# Interface substitutions in a minibinder against a bacterial bS18 acetyltransferase

The surface covered by the binder on bacterial [ribosomal protein bS18]-alanine N-acetyltransferase comprised strands bearing tyrosines and acidic side chains, an adjoining helix, and loops with aromatic residues. The 93-residue minibinder met it mainly through its first two helices. All structures and binding effects described here were computed rather than measured.

Target sequence: MLTLHPMKEKDLPQVAAIEASIFSQPWSEKGFLDALHQKAAFYLVAAEEEKILGYCGFYQSFDEADITNVAVRESERGRGMARAMLTELLKEGKNRGVAHFTLEVRVSNAPAIHLYEKLGFTSAGIRKNFYDCPKEDAMIMWRHEALD

Starting binder sequence: SDREVVKLAAKGVAVAARYARRTRDPEGYAFALRLLGEQHEARESKERAKEILREFIEKRPELFRKMVQEIEDEEFKREFKELLRKELGIEVD

Predicted starting complex, target first:
Amino acid sequence: MLTLHPMKEKDLPQVAAIEASIFSQPWSEKGFLDALHQKAAFYLVAAEEEKILGYCGFYQSFDEADITNVAVRESERGRGMARAMLTELLKEGKNRGVAHFTLEVRVSNAPAIHLYEKLGFTSAGIRKNFYDCPKEDAMIMWRHEALD
Amino acid sequence: SDREVVKLAAKGVAVAARYARRTRDPEGYAFALRLLGEQHEARESKERAKEILREFIEKRPELFRKMVQEIEDEEFKREFKELLRKELGIEVD
């Protein structure tokens, strides 16, 4: 059974392993540990029992939040996990007073862009040469909460 | 206004977090997130925002300089540099 819950220190070995499988210069467990304990940040994991399948997070500044990593084990992609994690992440940010969410995504990552558009994000510009390995532009996307 | 000073300061620290993440600097990232958390707890205090920026400059001057360079929105960059000059007495390129 797939569950979503706040990331905990015990999750970090697997989170770091997923990170290493995706990036050429991955964050270490210590890097995640340091970030996990900051008040401005919130990280979420998707799990089946003890197995971590993916993670995502944001950091908050005032009423805005930057959604950071959205990572899913390669073998687990195509199961709607990123959508499920992001839906819960957006809910938590809203509960914390976030009114505006932003993220960066490789301009070549059409599947991720499509997912974000389905979740209410729209393109707001380009950050040139934002990514390395390979060097690539990032699309800036924003999602704004409706006024109450 | 005080609210705008606080918001500009928070946005600057957020740029630093983004830069540290992109350049794989976990210590810089954790540092920037701590400052954002402190500012979030301080609510809309202009004096706390200024103290936070002073700490940033003192403890991580190179990350601070890179953060200012990495601001892409020219209006935001101009406003942030003006905040530094008027409130902290600091000039940056």

Binder Ala17, Tyr29, Leu33 and Leu36 initially gathered around target Tyr59, while binder Arg18 and Arg21 paired with target Glu104. Each step altered the best design so far, and its substitutions were carried forward only if the prediction improved.

## The central tyrosine and surrounding loops

Step 1 combined p.Ala17Glu, p.Arg21Lys and p.Ala30Pro, after which predicted affinity was far lower. Previously, these binder positions had touched target Tyr59, Thr68 and Asp34, respectively. The variant could not be placed reliably, so its contacts were unknown. A carboxylate beside an aromatic ring or a proline within helix 2 may have contributed.

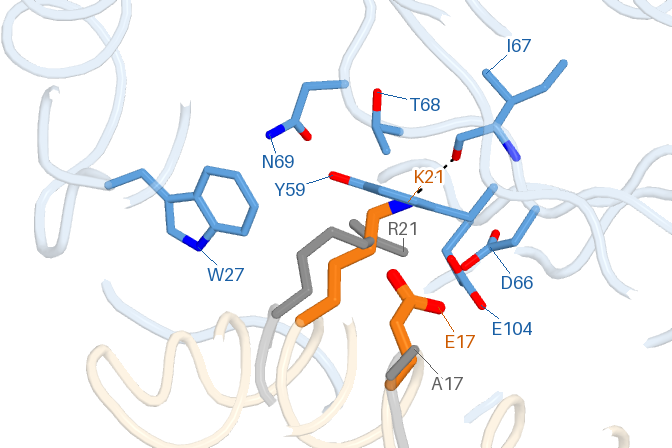
Binder p.Arg21Lys and p.Ala17Glu near target Tyr59, Thr68 and Glu104, with old side chains gray, new ones orange and target residues blue. Here and below, any dashes link polar atoms that lie close in one sampled model; some don't hold up in repeat predictions, and the text doesn't count them.

Next to the starting design, the step 2 variant, p.Tyr29Phe with p.His40Arg, was predicted to bind better. Binder Phe29 stayed against target Trp27 and Tyr59, giving up the Ala35 contact and the hydroxyl's hydrogen bond to Tyr43. Binder Arg40 hydrogen-bonded to target Gln60, which the shorter histidine had only grazed. Both substitutions were carried forward.

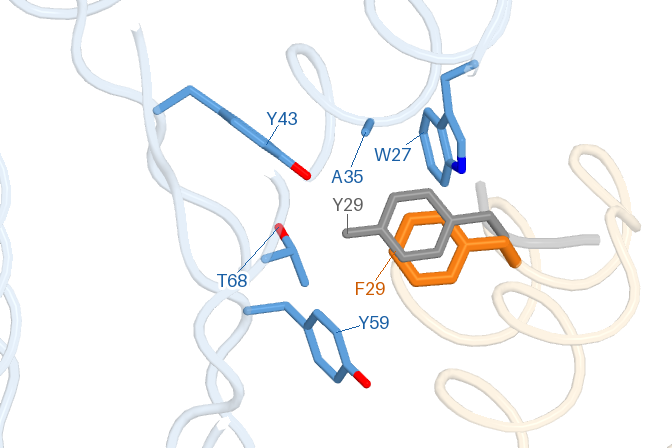
Binder p.Tyr29Phe among target Trp27, Tyr43 and Tyr59.

In step 3, p.Lys7Leu left modelled target engagement comparable to that of the best design so far. Leucine, like lysine, lay against target Phe62, suggesting that either hydrocarbon chain could serve this ring. The substitution was not kept.

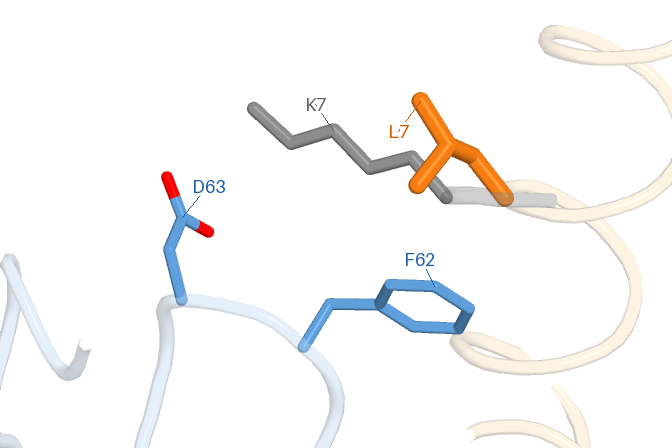
Binder p.Lys7Leu beside target Phe62 and Asp63.

For p.Arg24Pro, p.Leu33Pro and p.Glu72Met in step 4, the prediction was, in short, far worse. Binder Arg24 had touched target Gln25, binder Leu33 had covered target Ala35, Gln38 and Tyr59, and binder Glu72 had paired with target Arg127. No dependable complex emerged. Proline may have distorted helix 2, although its effect was not isolated.

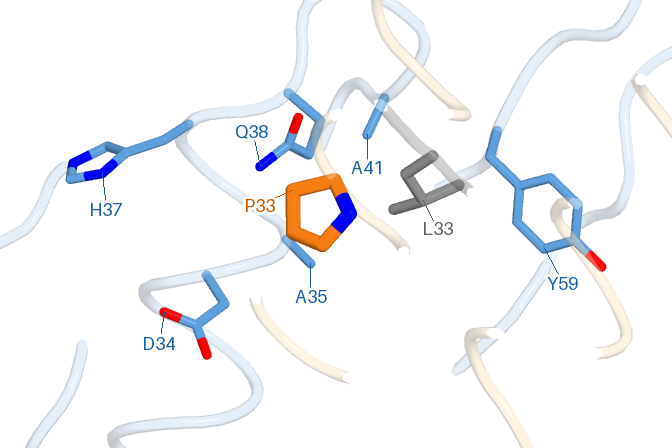
Binder p.Leu33Pro, overlaid on the earlier design's pose, near target Ala35, Gln38 and Tyr59.

After p.Phe29Ile in step 5, computed affinity was far lower. Isoleucine reached target Trp27 but not Tyr59, and binder Arg21 lost its contact with target Trp27. A flat aromatic ring probably spanned the two target rings better than a shorter, branched side chain could.

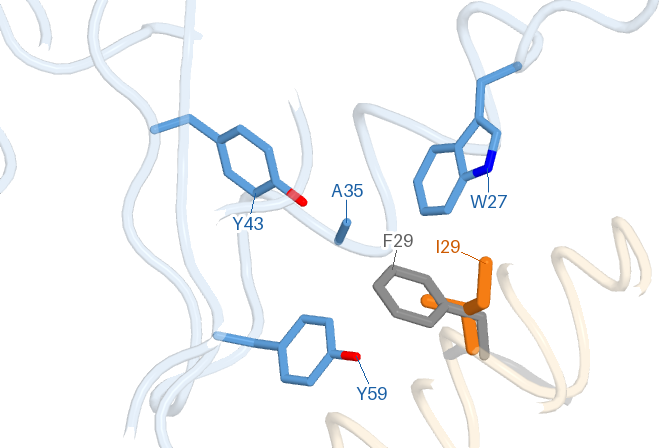
Binder p.Phe29Ile with target Trp27 and Tyr59.

## The acidic strands and adjoining helix

Compared with the best design so far, the p.Ala14Phe variant of step 6 was expected to bind about equally well. Alanine in helix 1 had scarcely reached the target, whereas phenylalanine lay across target Tyr59, Gln60, Ser61, Glu64, Ala65 and Asp66. Contacts lost by binder Arg3 and Arg21 may have offset this coverage. Alanine was retained.

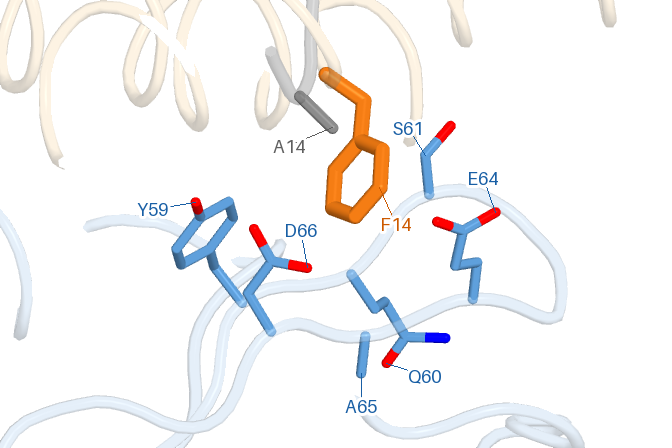
Binder p.Ala14Phe facing target Tyr59, Ser61, Glu64 and Asp66.

In step 7, p.Ala14Val, p.Ala30Arg and p.Leu33Met greatly reduced modelled engagement. Binder Val14 made only faint contact, and binder Arg30 gained a salt bridge to target Asp34. Binder Met33 traded target Ala35 for Ala41, while binder Arg3 and Lys7 left target Phe62. Altered packing may have outweighed the new charge pair.

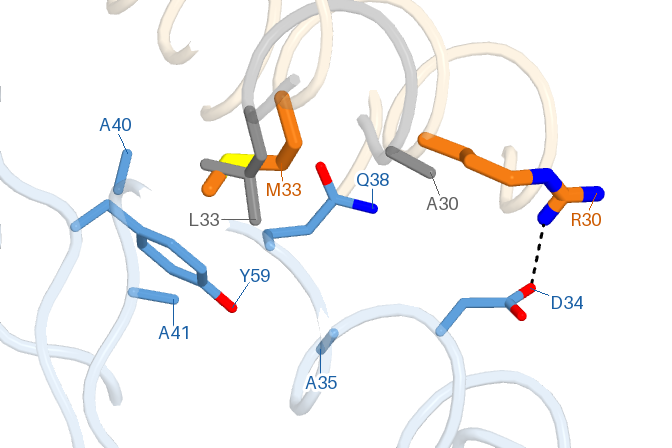
Binder p.Leu33Met and p.Ala30Arg near target Asp34, Gln38 and Tyr59.

The predicted result of p.Ala14Glu in step 8 was, in a word, worse. Glutamate turned a marginal contact with target Ser61 into a hydrogen bond, but brought negative charge close to target Glu64 and Asp66. Since the larger phenylalanine had been tolerated, repulsion was a likelier cause than bulk.

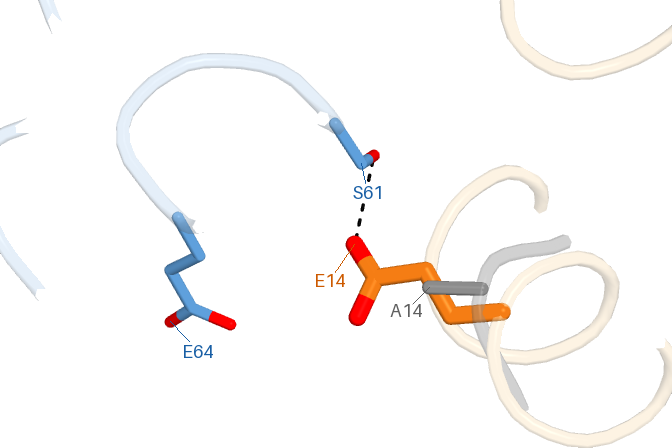
Binder p.Ala14Glu beside target Ser61 and Glu64.

After p.Arg18Ala, p.Ala30Gln and p.Glu44Met in step 9, predicted affinity fell sharply. Binder Ala18 made a backbone hydrogen bond to target Tyr59 but could not replace arginine's salt bridges to target Asp66 and Glu104, a plausible source of the decline. Binder Gln30 gained a hydrogen bond to the backbone of target Ala35, and binder Met44 made no lasting contact.

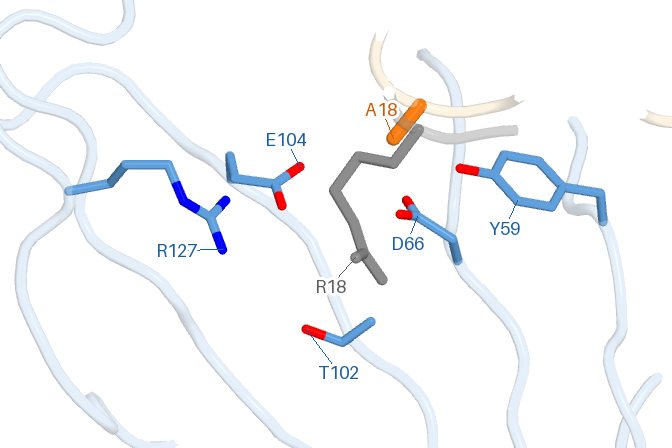
Binder p.Arg18Ala opposite target Asp66, Glu104 and Arg127.

## The aromatic loops and the surface between them

Against the best design so far, the step 10 variant, p.Val6Ala with p.Leu36Tyr, was predicted to bind far worse. Binder Val6 had rested on target Phe62, and binder Leu36 on target Tyr59 and Ser61. The variant's position was too uncertain to distinguish lost packing at alanine from crowding by tyrosine.

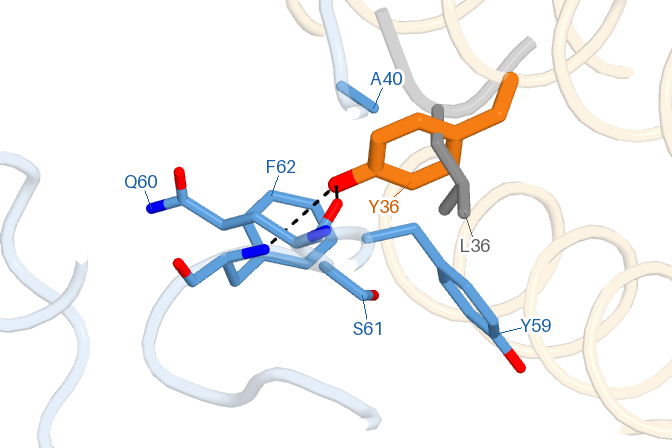
Binder p.Leu36Tyr near target Tyr59, Ser61 and Phe62.

In step 11, p.Arg22Gln, p.Phe29Tyr and p.Glu44Val left computed engagement about the same and were not kept. Binder Gln22 preserved the contact with target Phe130, while binder Val44 lacked a stable partner. Binder Tyr29 regained its hydrogen bond to target Tyr43, suggesting that either aromatic residue suited this site.

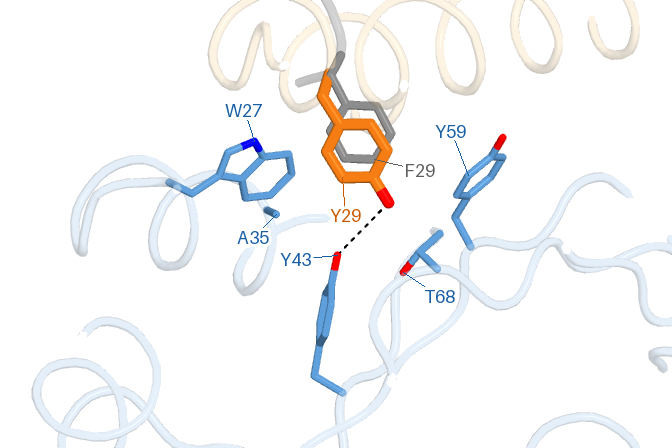
Binder p.Phe29Tyr among target Trp27, Tyr43 and Tyr59.

For p.Pro26Glu in step 12, one word summed up the prediction: better. Proline, early in helix 2, had made no persistent contact. Glutamate lay against target Trp27 and Gly31 and hydrogen-bonded to both the backbone and side chain of target Ser28. Its carboxylate probably anchored this end of the helix, and the substitution was carried forward.

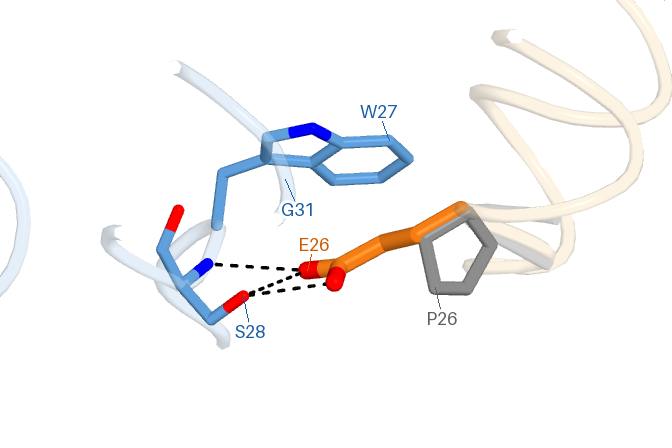
Binder p.Pro26Glu beside target Trp27, Ser28 and Gly31.

After p.Leu33Phe and p.Arg34Lys in step 13, expected affinity was far lower. Binder Phe33 kept leucine's partners and added target Ala41, while binder Lys34, like arginine, only brushed target Gln38. Salt bridges from binder Lys7 to target Asp63 and binder Arg18 to target Glu104 disappeared, perhaps because the larger ring shifted the binder.

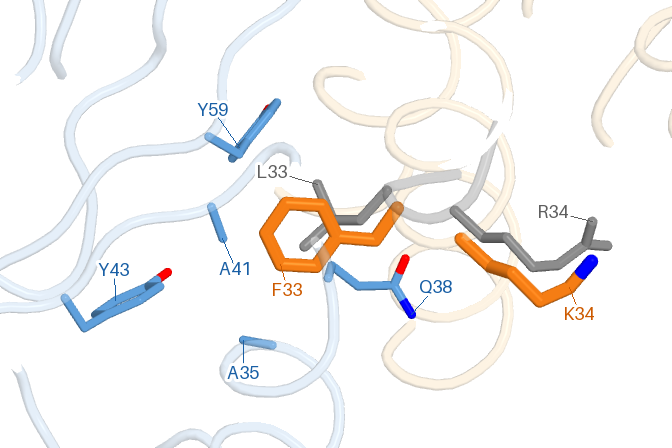
Binder p.Leu33Phe and p.Arg34Lys near target Gln38, Ala41 and Tyr59.

Next to the best design so far, the p.Ala10Val variant of step 14 was modelled as binding about equally well. Valine kept alanine's contact with target Ser61 and also reached Phe62. The extra hydrophobic surface brought no evident benefit and was not retained.

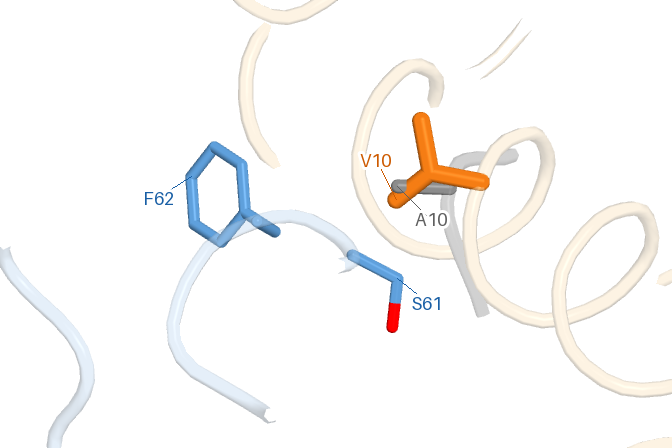
Binder p.Ala10Val beside target Ser61 and Phe62.

In step 15, p.Ala10Arg with p.Glu26Met strongly reduced predicted engagement. Binder Arg10 touched target Phe62 instead of Ser61. Binder Met26 still met target Trp27 and Gly31 but lacked the hydrogen bonds to Ser28. This was consistent with a polar role for position 26, although the bulky arginine could also have contributed.

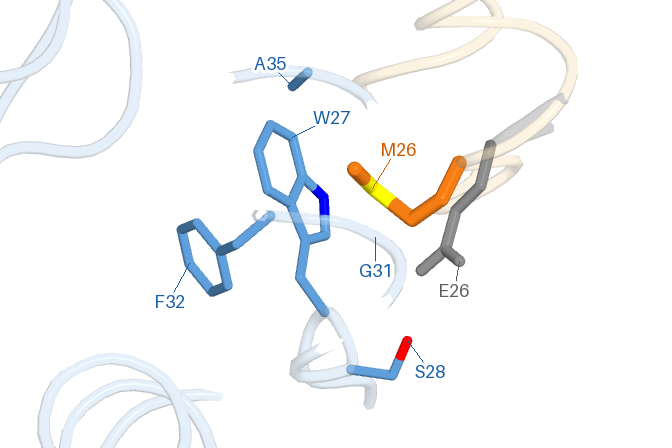
Binder p.Glu26Met with target Trp27, Ser28 and Gly31.

The computed outcome of p.Ala20Val with p.Arg21Thr in step 16 was, put briefly, far worse. Binder Val20 lost alanine's faint contact with target Trp27. Binder Thr21 merely skimmed that ring, whereas arginine had packed against target Thr68 and paired with Glu104. Loss of reach and positive charge was a likely, though unisolated, explanation.

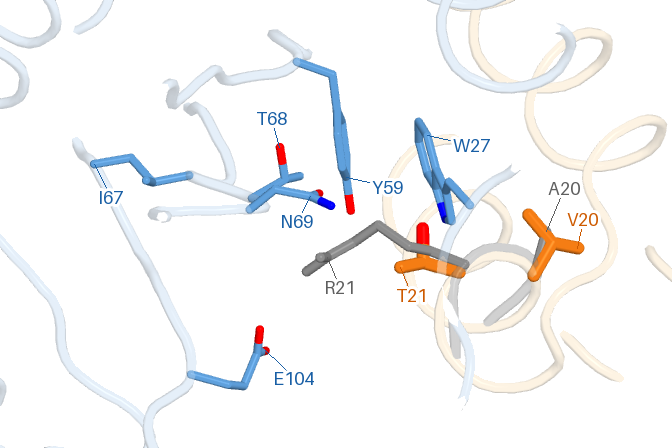
Binder p.Arg21Thr and p.Ala20Val near target Trp27, Thr68 and Glu104.

After p.Lys7Leu, p.Gln39Leu and p.Glu79Arg in step 17, predicted affinity was higher, and all three were kept. Binder Leu7 stayed on target Phe62 without lysine's salt bridge to Asp63. Binder Leu39 newly grazed that ring, position 79 still had no steady target contact, and binder Arg40 gained a hydrogen bond to the backbone of target Arg96. The contacts did not clearly explain the gain, and p.Lys7Leu alone had been neutral in an earlier design.

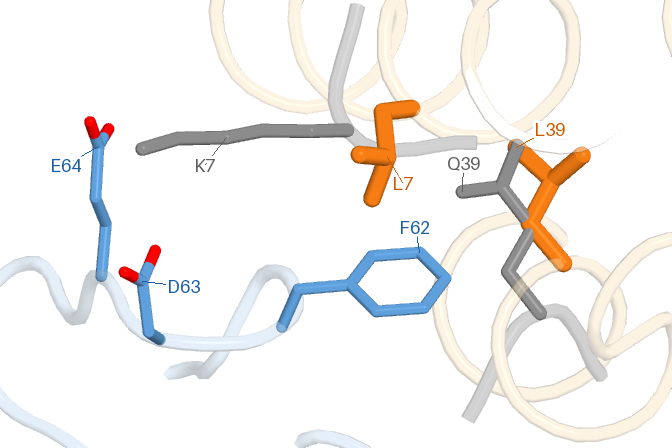
Binder p.Lys7Leu and p.Gln39Leu near target Phe62, Asp63 and Glu64.

## The whole interface

The step 17 design was the best overall and was predicted to bind far better than the start. It carried p.Lys7Leu, p.Pro26Glu, p.Tyr29Phe, p.Gln39Leu, p.His40Arg and p.Glu79Arg.

Final binder sequence: SDREVVLLAAKGVAVAARYARRTRDEEGFAFALRLLGELREARESKERAKEILREFIEKRPELFRKMVQEIEDEEFKRRFKELLRKELGIEVD

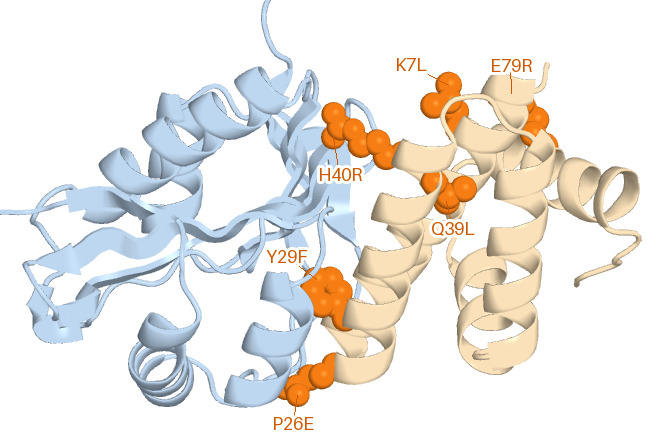
The final complex, with the target pale blue, the binder pale orange and side chains differing from the start as orange spheres.

The predictions favored an aromatic ring at binder position 29, spanning target Trp27 and Tyr59, and glutamate at binder position 26, hydrogen-bonding to target Ser28. Single substitutions supported both preferences. Combined substitutions pointed less directly to binder leucines at 33 and 36, arginines at 18 and 21 facing the acidic patch of target Asp66 and Glu104, and arginine at 40 reaching target Gln60. Around target Phe62, modest hydrophobic side chains at binder positions 6, 7 and 10 were accommodated.

The predictions disfavored negative charge at binder position 14 and isoleucine at 29. They also went against combinations that put proline within helix 2, replaced either central leucine, or shortened binder Arg18 or Arg21. Added contact alone did not reliably help, and the favored designs matched the target's rings, charges and hydrogen-bond donors while preserving the packing around target Tyr59.